The target was the arsenical resistance operon repressor from Alcaligenaceae.

Target sequence: MEKKEAVTKFDALASELRLDIVKLLVQFGEDGLVAGEMSSQLDIPPTNLSFHLKTLTHAGLVYVEQEGRYQRYRANTSALMGLVEYLMEKCCDKQTKAKTGLC

Starting binder: SAARRRARARRLLRRARRLRRLVRRALRRGQSRRMTRALRVMLHLLNLMIANLRHRYPDVDDGGDEAEDDADEEFNEAAFFNTAIDYIVFAAQ

Modelled complex:
């Protein structure tokens, strides 16, 4: 994972609501949730949710499938693992410093 | 399909083993108290994930670097990825 890609993903996660969205989708695993179900469970307006889902989708933290006229969203667990790996590799790099809280 | 599930399991197993090595290395080097606690939780969940994947998909890539124990605990994928998200948020501060 390149630094630019990682920064885009970190920026997308810098929101309490977007964190809640990703955690909710993680709970539902491979089944995911239709956007209307997410709006209901998070108790937020559909237009607000749609805006945040767009940000998360663009960052590659969630993905969407068309189910007829509904859109079903799922957490991109591979991307989440990739972010953890990115952080762990940068902290534990043999080239330098270590004395941050990360490593 | 069964082929898709096996391919996903293979990819996840490789990534989980890599991450486990990184976590173990970080713990050996020493961390803050809060980071050590987070990494120990992640290590536990990684051990469970690896054991579960190997049990459920014994025919996938067996490039493991050591024996695992028989974890009787049921692996919860949501618990792992919630922990992963919390780590990401904490580490990015």
């Amino acid at each position: 994972m390149e630094k630019k890609e990682a920064v885009t993903k970190f920026d997308a996660l810098a929101s309490e609501l977007r964190l809640d969205i990703v955690k909710l989708l993680v709970q539902f695993g491979e089944d995911g949730l239709v956007a209307g179900e997410m709006s209901s469970q998070l108790d937020i307006p559909p237009t607000n949710l749609s805006f945040h889902l767009k940000t998360l989708t663009h960052a590659g933290l969630v993905y969407v499938e068309q189910e007829g006229r509904y859109q079903r969203y799922r957490a991109n667990t591979s991307a989440l693992m990739g972010l953890v790996e990115y952080l762990m590799e940068k902290c534990c790099d043999k080239q330098t410093k270590a004395k941050t809280g990360l490593c | 399909s069964a082929a898709r599930r096996r391919a996903r399991a293979r990819r996840l197993l490789r990534r989980a083993r890599r991450l486990r090595r990184l976590v173990r290395r970080a713990l050996r080097r020493g961390q803050s108290r809060r980071m050590t606690r987070a990494l120990r939780v992640m290590l536990h969940l990684l051990n469970l994930m690896i054991a579960n994947l190997r049990h459920r998909y014994p025919d996938v890539d067996d490039g493991g670097d050591e024996a695992e124990d028989d974890a009787d605990e049921e692996f919860n994928e949501a618990a792992f990825f919630n922990t992963a998200i919390d780590y990401i948020v904490f580490a990015a501060q």

Every structure and effect described here was computed, and none was measured.

## Variant 1: positions 8, 23, 31 and 91

The binder received tryptophan in place of Arg8, methionine in place of Val23, leucine in place of Gln31 and valine in place of Ala91. The originals met the target's Glu30, Met88 (faintly), Cys103 and Leu87, respectively. Predicted affinity was essentially unchanged, so the starting design remained the parent. The binder shifted, and new packing by its Leu45 may have offset lost contacts, including the salt bridge to target Glu30.

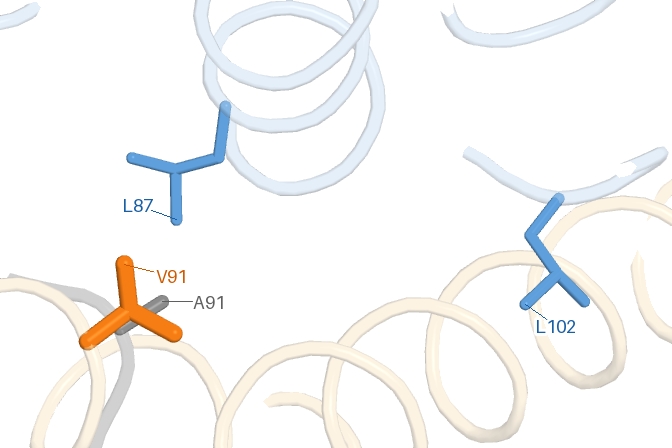
Valine (orange) in place of Ala91 (gray), with target Leu87 and Leu102 (blue). Each close-up shows one of several predicted models, with close polar atoms joined by dashes; the text follows the consensus of the predictions, so the two can differ.

## Variant 2: position 88

Leucine went in place of Ile88, which nestled among target Phe10, Leu83, Val84 and Leu87. This variant was predicted to bind worse. Leucine kept the other partners but lost Leu87, suggesting that this hydrophobic patch is sensitive to where a side chain branches.

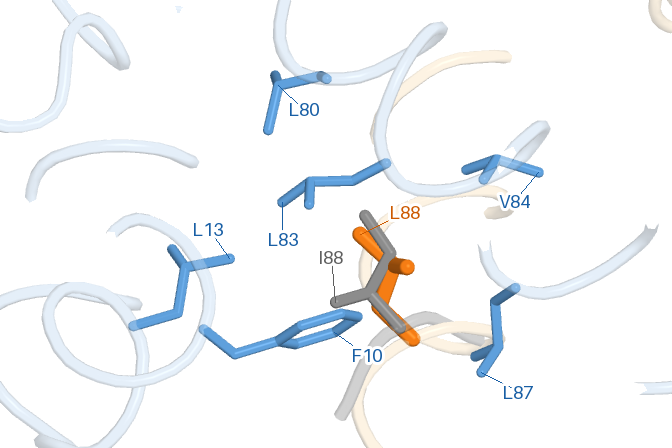
Leucine in place of Ile88, with target Phe10, Leu83, Val84 and Leu87.

## Variant 3: position 52

Next came histidine in place of Asn52, a second-helix residue with no lasting target contact. The change was computed to be favorable and joined the parent. Histidine found no stable partner either, so contacts did not explain the gain.

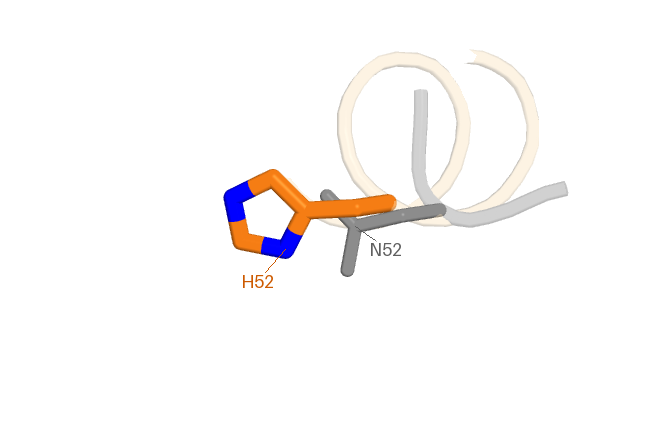
Histidine in place of Asn52, with no target residue close enough to show.

## Variant 4: position 35

Phenylalanine in place of Met35, which rested on target Leu102, was expected to reduce affinity. The ring met the same leucine, perhaps fitting that loop less comfortably than flexible methionine.

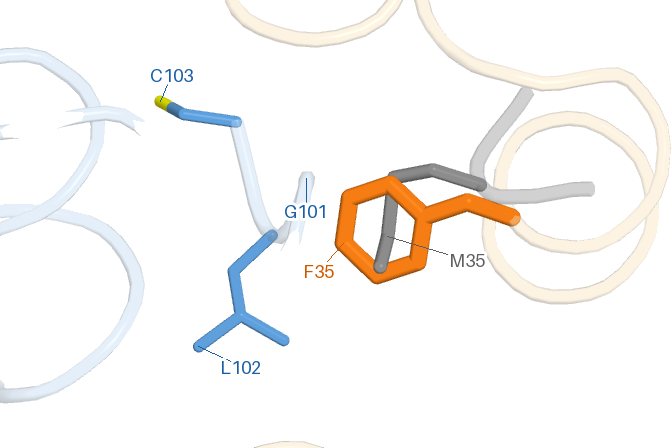
Phenylalanine in place of Met35, beside target Gly101, Leu102 and Cys103.

## Variant 5: positions 19, 31, 78 and 80

This variant put phenylalanine in place of Leu19, tyrosine in place of Gln31, glutamine in place of Ala78 and serine in place of Phe80. The leucine had touched target Val84 and Glu85, and the others Cys103, Val26 and Met81, respectively. Binding was predicted to be far worse. No reliable pose emerged, leaving the cause unclear.

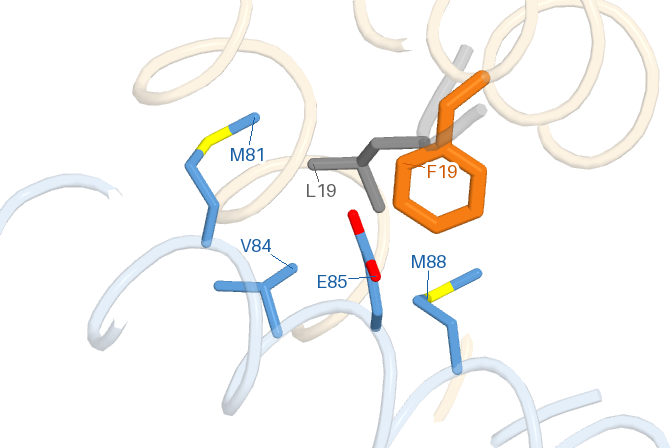
Phenylalanine in place of Leu19, overlaid on the parent's pose, with target Met81, Val84, Glu85 and Met88.

## Variant 6: positions 31 and 46

Lysine went in place of Gln31, which hydrogen-bonded to the backbone of target Cys103, and methionine in place of Leu46, which lacked a steady partner. The pair was computed to be roughly neutral and was not kept. The pose moved, neither new residue engaged the target, and binder Tyr87 left target Met88. The bond to Cys103 appeared dispensable.

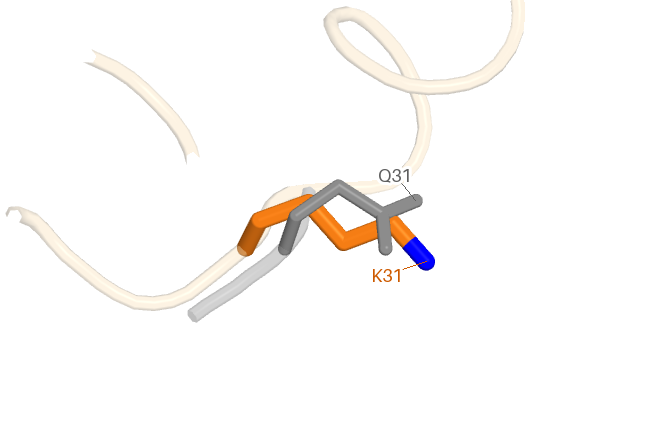
Lysine in place of Gln31, with the parent overlaid on the new pose and no target residue nearby.

## Variant 7: positions 15 and 39

The changes were tyrosine in place of Arg15 and isoleucine in place of Leu39. On the target, the arginine hydrogen-bonded to Ser78, lay against Met81 and formed a salt bridge with Glu85, while the leucine touched Met88. Together, the changes were expected to reduce affinity sharply. Tyrosine met target Met81 and Gly82 without the polar bonds, and isoleucine only grazed Met88. Either loss could have mattered.

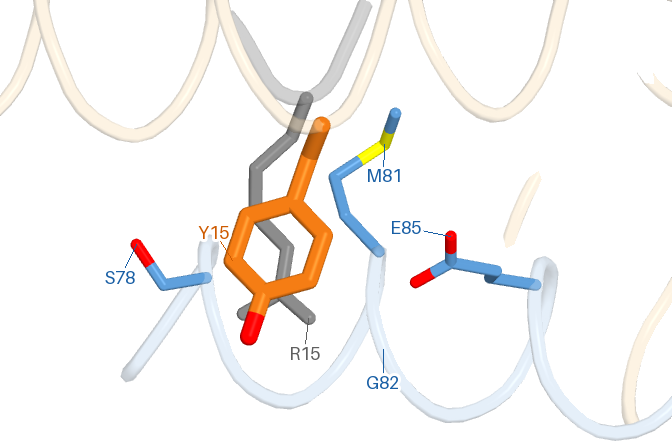
Tyrosine in place of Arg15, with target Ser78, Met81, Gly82 and Glu85.

## Variant 8: positions 19, 32, 78 and 87

Here the binder took arginine in place of Leu19, glutamine in place of Ser32, proline in place of Ala78 and phenylalanine in place of Tyr87. Serine had no regular partner; leucine touched target Val84 and Glu85, alanine Val26, and tyrosine Val84, Leu87 and Met88. The set was computed to be strongly unfavorable. Placing a charge beside hydrophobic Val84 may have hurt, but there was no dependable pose to check.

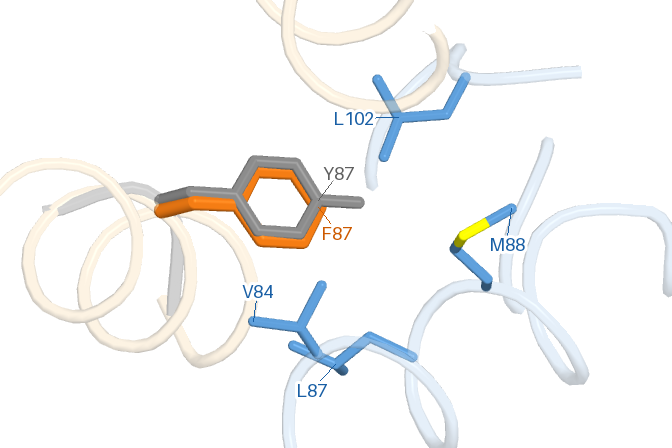
Phenylalanine in place of Tyr87, with target Val84, Leu87, Met88 and Leu102.

## Variant 9: positions 19, 29, 84 and 92

Proline in place of Leu19 came with glutamine in place of Arg29, leucine in place of Ala84 and isoleucine in place of Ala92. The original leucine touched target Val84 and Glu85, the arginine bonded to the Cys92 backbone, and the alanines met Val84 (lightly) and Phe10. The variant was predicted to bind much worse. The backbone bond vanished, and binder Tyr87 lost target Leu87. Proline retained only target Glu85 and may have distorted the first helix.

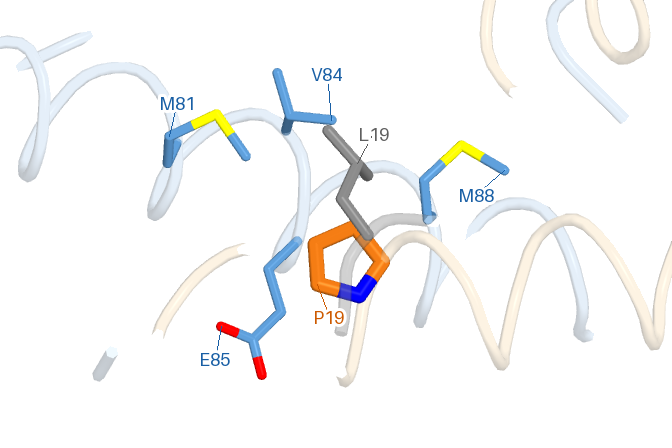
Proline in place of Leu19, with target Met81, Val84, Glu85 and Met88.

## Variant 10: positions 16 and 22

Tyrosine went in place of Ala16, which brushed target Met81, and isoleucine in place of Leu22, which lay against target Met88 and Glu89. A large reduction in affinity was expected. Neither newcomer held a contact, possibly because the bulky tyrosine kept the first helix from seating.

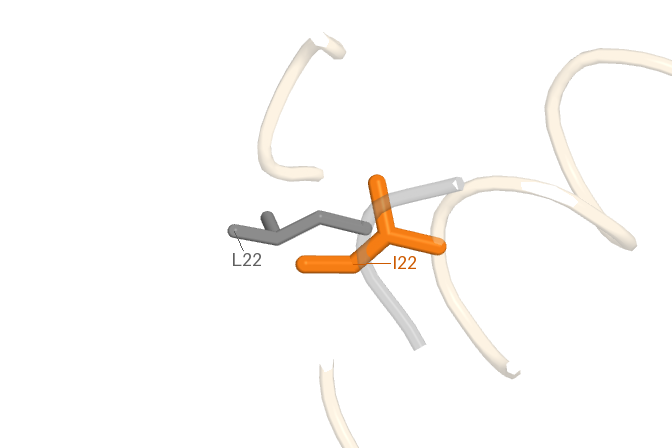
Isoleucine in place of Leu22, with the parent overlaid on the new pose and no target residue in range.

## Variant 11: positions 15, 18, 87 and 88

This variant carried tyrosine in place of both Arg15 and Ile88, asparagine in place of Arg18 and valine in place of Tyr87. The arginines had supplied salt bridges to target Glu85 and Glu89, while the other two covered the target's hydrophobic patch around Val84 and Leu87. The combination was computed to be very unfavorable. It gave no trustworthy pose, plausibly because charge pairing and packing were disturbed together.

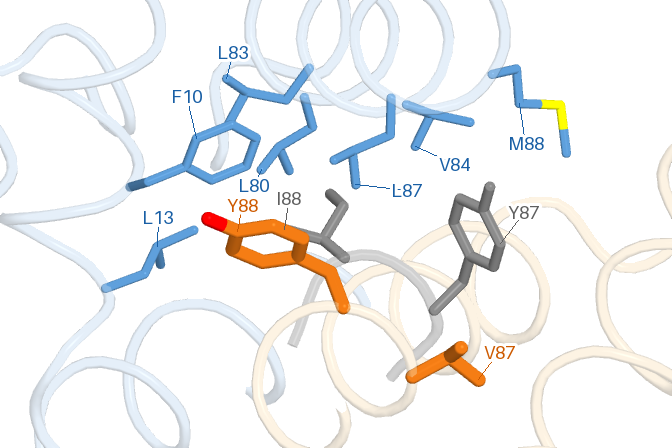
Tyrosine in place of Ile88 and valine in place of Tyr87, with target Phe10, Val84, Leu87 and Met88.

## Variant 12: positions 12, 46, 78 and 87

Arginine went in place of Leu12, tyrosine in place of Leu46, lysine in place of Ala78 and histidine in place of Tyr87. Leu46 had no consistent partner; Leu12 touched target Met81, Ala78 target Val26, and Tyr87 target Val84, Leu87 and Met88. Much worse binding was predicted. The binder could not be placed with confidence, perhaps because polar groups suited those greasy partners poorly.

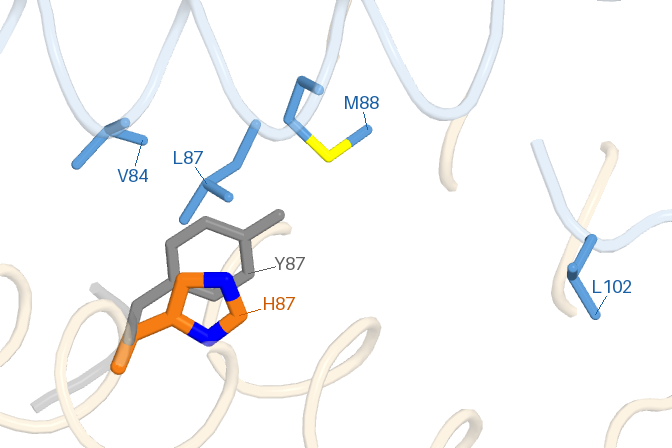
Histidine in place of Tyr87, with target Val84, Leu87, Met88 and Leu102.

## Variant 13: positions 4 and 42

Histidine in place of Arg4, which had no stable contact, accompanied phenylalanine in place of Met42, which skimmed target Val84. The pair was expected to reduce affinity greatly. The ring actually packed against Val84 and histidine stayed unengaged, so the contacts left the loss unexplained.

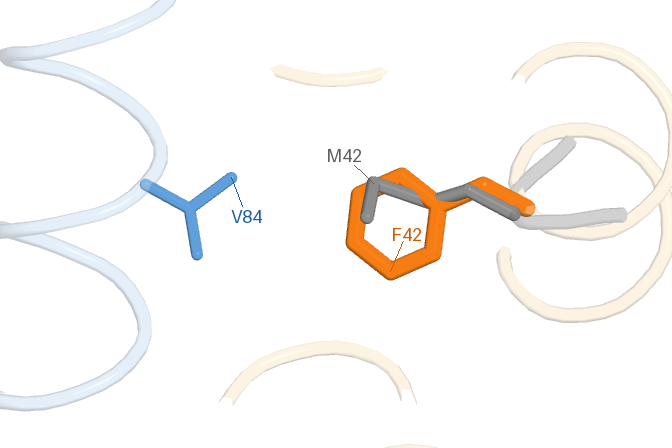
Phenylalanine in place of Met42, beside target Val84.

## Variant 14: positions 22 and 41

Alanine went in place of Leu22, which touched target Met88 and Glu89, and arginine in place of Val41, which had no firm partner. Predicted to bind better, this variant became the parent. Alanine kept only Met88, and binder Phe81 lost target Met81. Arginine formed no lasting contact, though its charge may have complemented the target's glutamates from a distance.

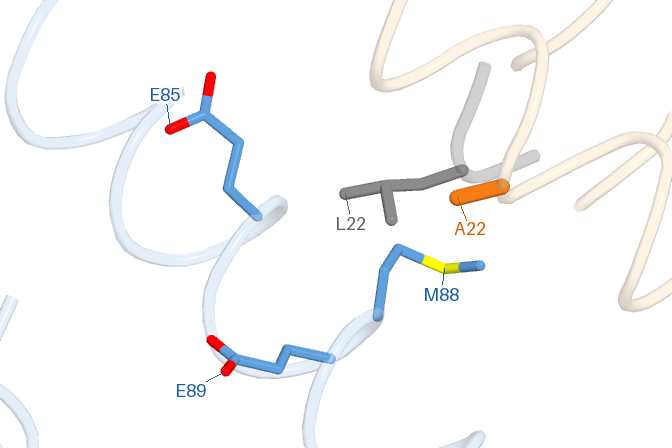
Alanine in place of Leu22, with target Glu85, Met88 and Glu89.

## Variant 15: positions 19, 31, 87 and 88

The binder took valine in place of both Leu19 and Gln31, glycine in place of Tyr87 and methionine in place of Ile88. The glutamine had grazed target Cys103, and the others covered the hydrophobic surface around target Val84. These changes were computed to be highly unfavorable. In a shifted pose, methionine kept most of isoleucine's partners, but the valines and glycine held none. Glycine may also have loosened the fourth helix.

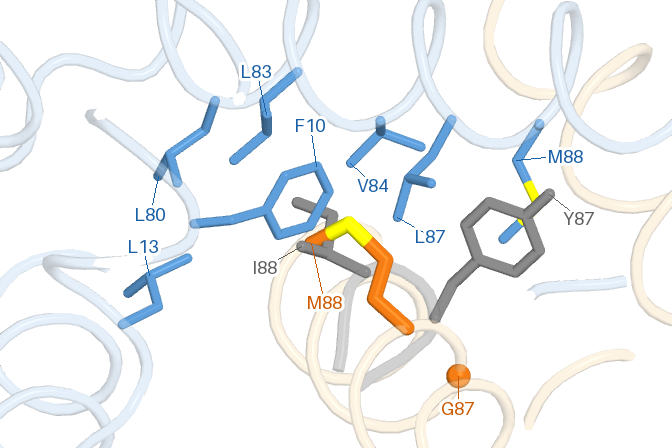
Methionine in place of Ile88 and glycine in place of Tyr87, with target Phe10, Val84, Leu87 and Met88.

## Variant 16: positions 48, 78, 91 and 92

Alanine went in place of Leu48, proline in place of Ala78, valine in place of Ala91 and isoleucine in place of Ala92. The leucine had no steady partner, and the alanines touched target Val26, Leu87 and Phe10, respectively. The set was expected to enhance affinity and was kept.

Those contacts survived, while Pro78 added target Gln27 and Ala48 reached target Met88. The binder shifted, losing first-helix contacts from Leu12 and Arg15 as its second-helix Arg41 and Leu45 settled onto target Met81. This repacking may explain the gain, though no single change could be credited.

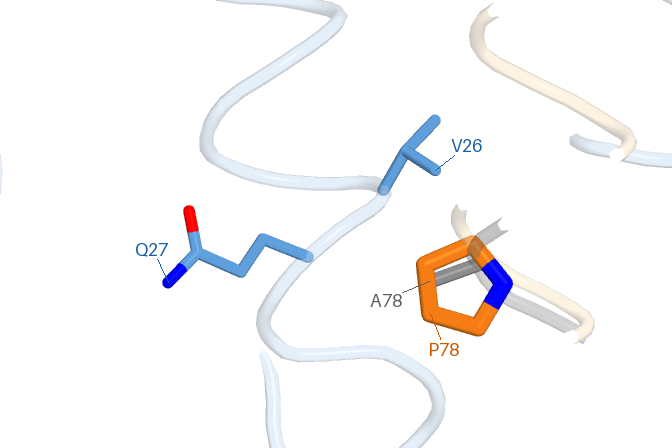
Proline in place of Ala78, with target Val26 and Gln27.

## What the target wants

Variant 16 was the best design, predicted to bind far better than the start, with a confidently modelled interface. It had acquired Ala22, Arg41, Ala48, His52, Pro78, Val91 and Ile92.

Final binder: SAARRRARARRLLRRARRLRRAVRRALRRGQSRRMTRALRRMLHLLNAMIAHLRHRYPDVDDGGDEAEDDADEEFNEPAFFNTAIDYIVFVIQ

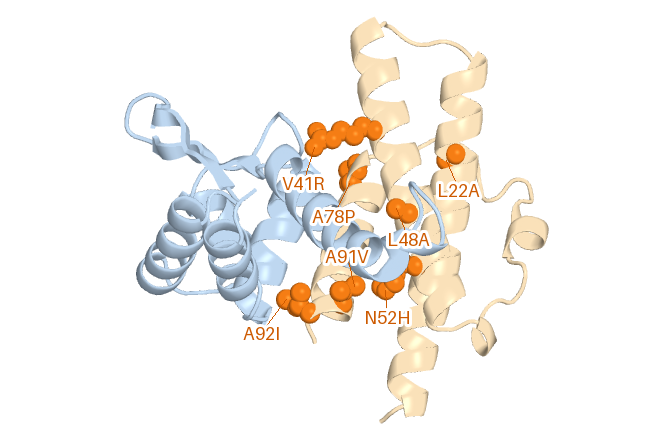
The final complex, with the target pale blue, the binder pale orange and changed side chains as orange spheres.

The predictions favored a largely hydrophobic face on the binder's fourth helix. Ile88 sat among target Phe10, Leu83, Val84 and Leu87, supported by branched Val89, Val91 and Ile92. Aromatic Phe81 and Tyr87 covered target Met81 and Met88, respectively, while Ile85 met target Leu80 and compact Pro78 met target Val26.

On the second helix, they favored nonpolar Leu45, Ala48 and Met49 against the target's stretch from Met81 to Met88, with His52 now on target Cys91. Polar links completed the interface: binder Arg41 and Asp86 formed salt bridges with target Glu85 and Lys23, and binder His55 hydrogen-bonded to target Gln95.

The clearest changes to avoid, each computed to be unfavorable alone, were leucine in place of Ile88 and phenylalanine in place of Met35. The predictions also favored keeping the binder's Arg15, Leu19 and Tyr87, although these were only ever replaced alongside other residues.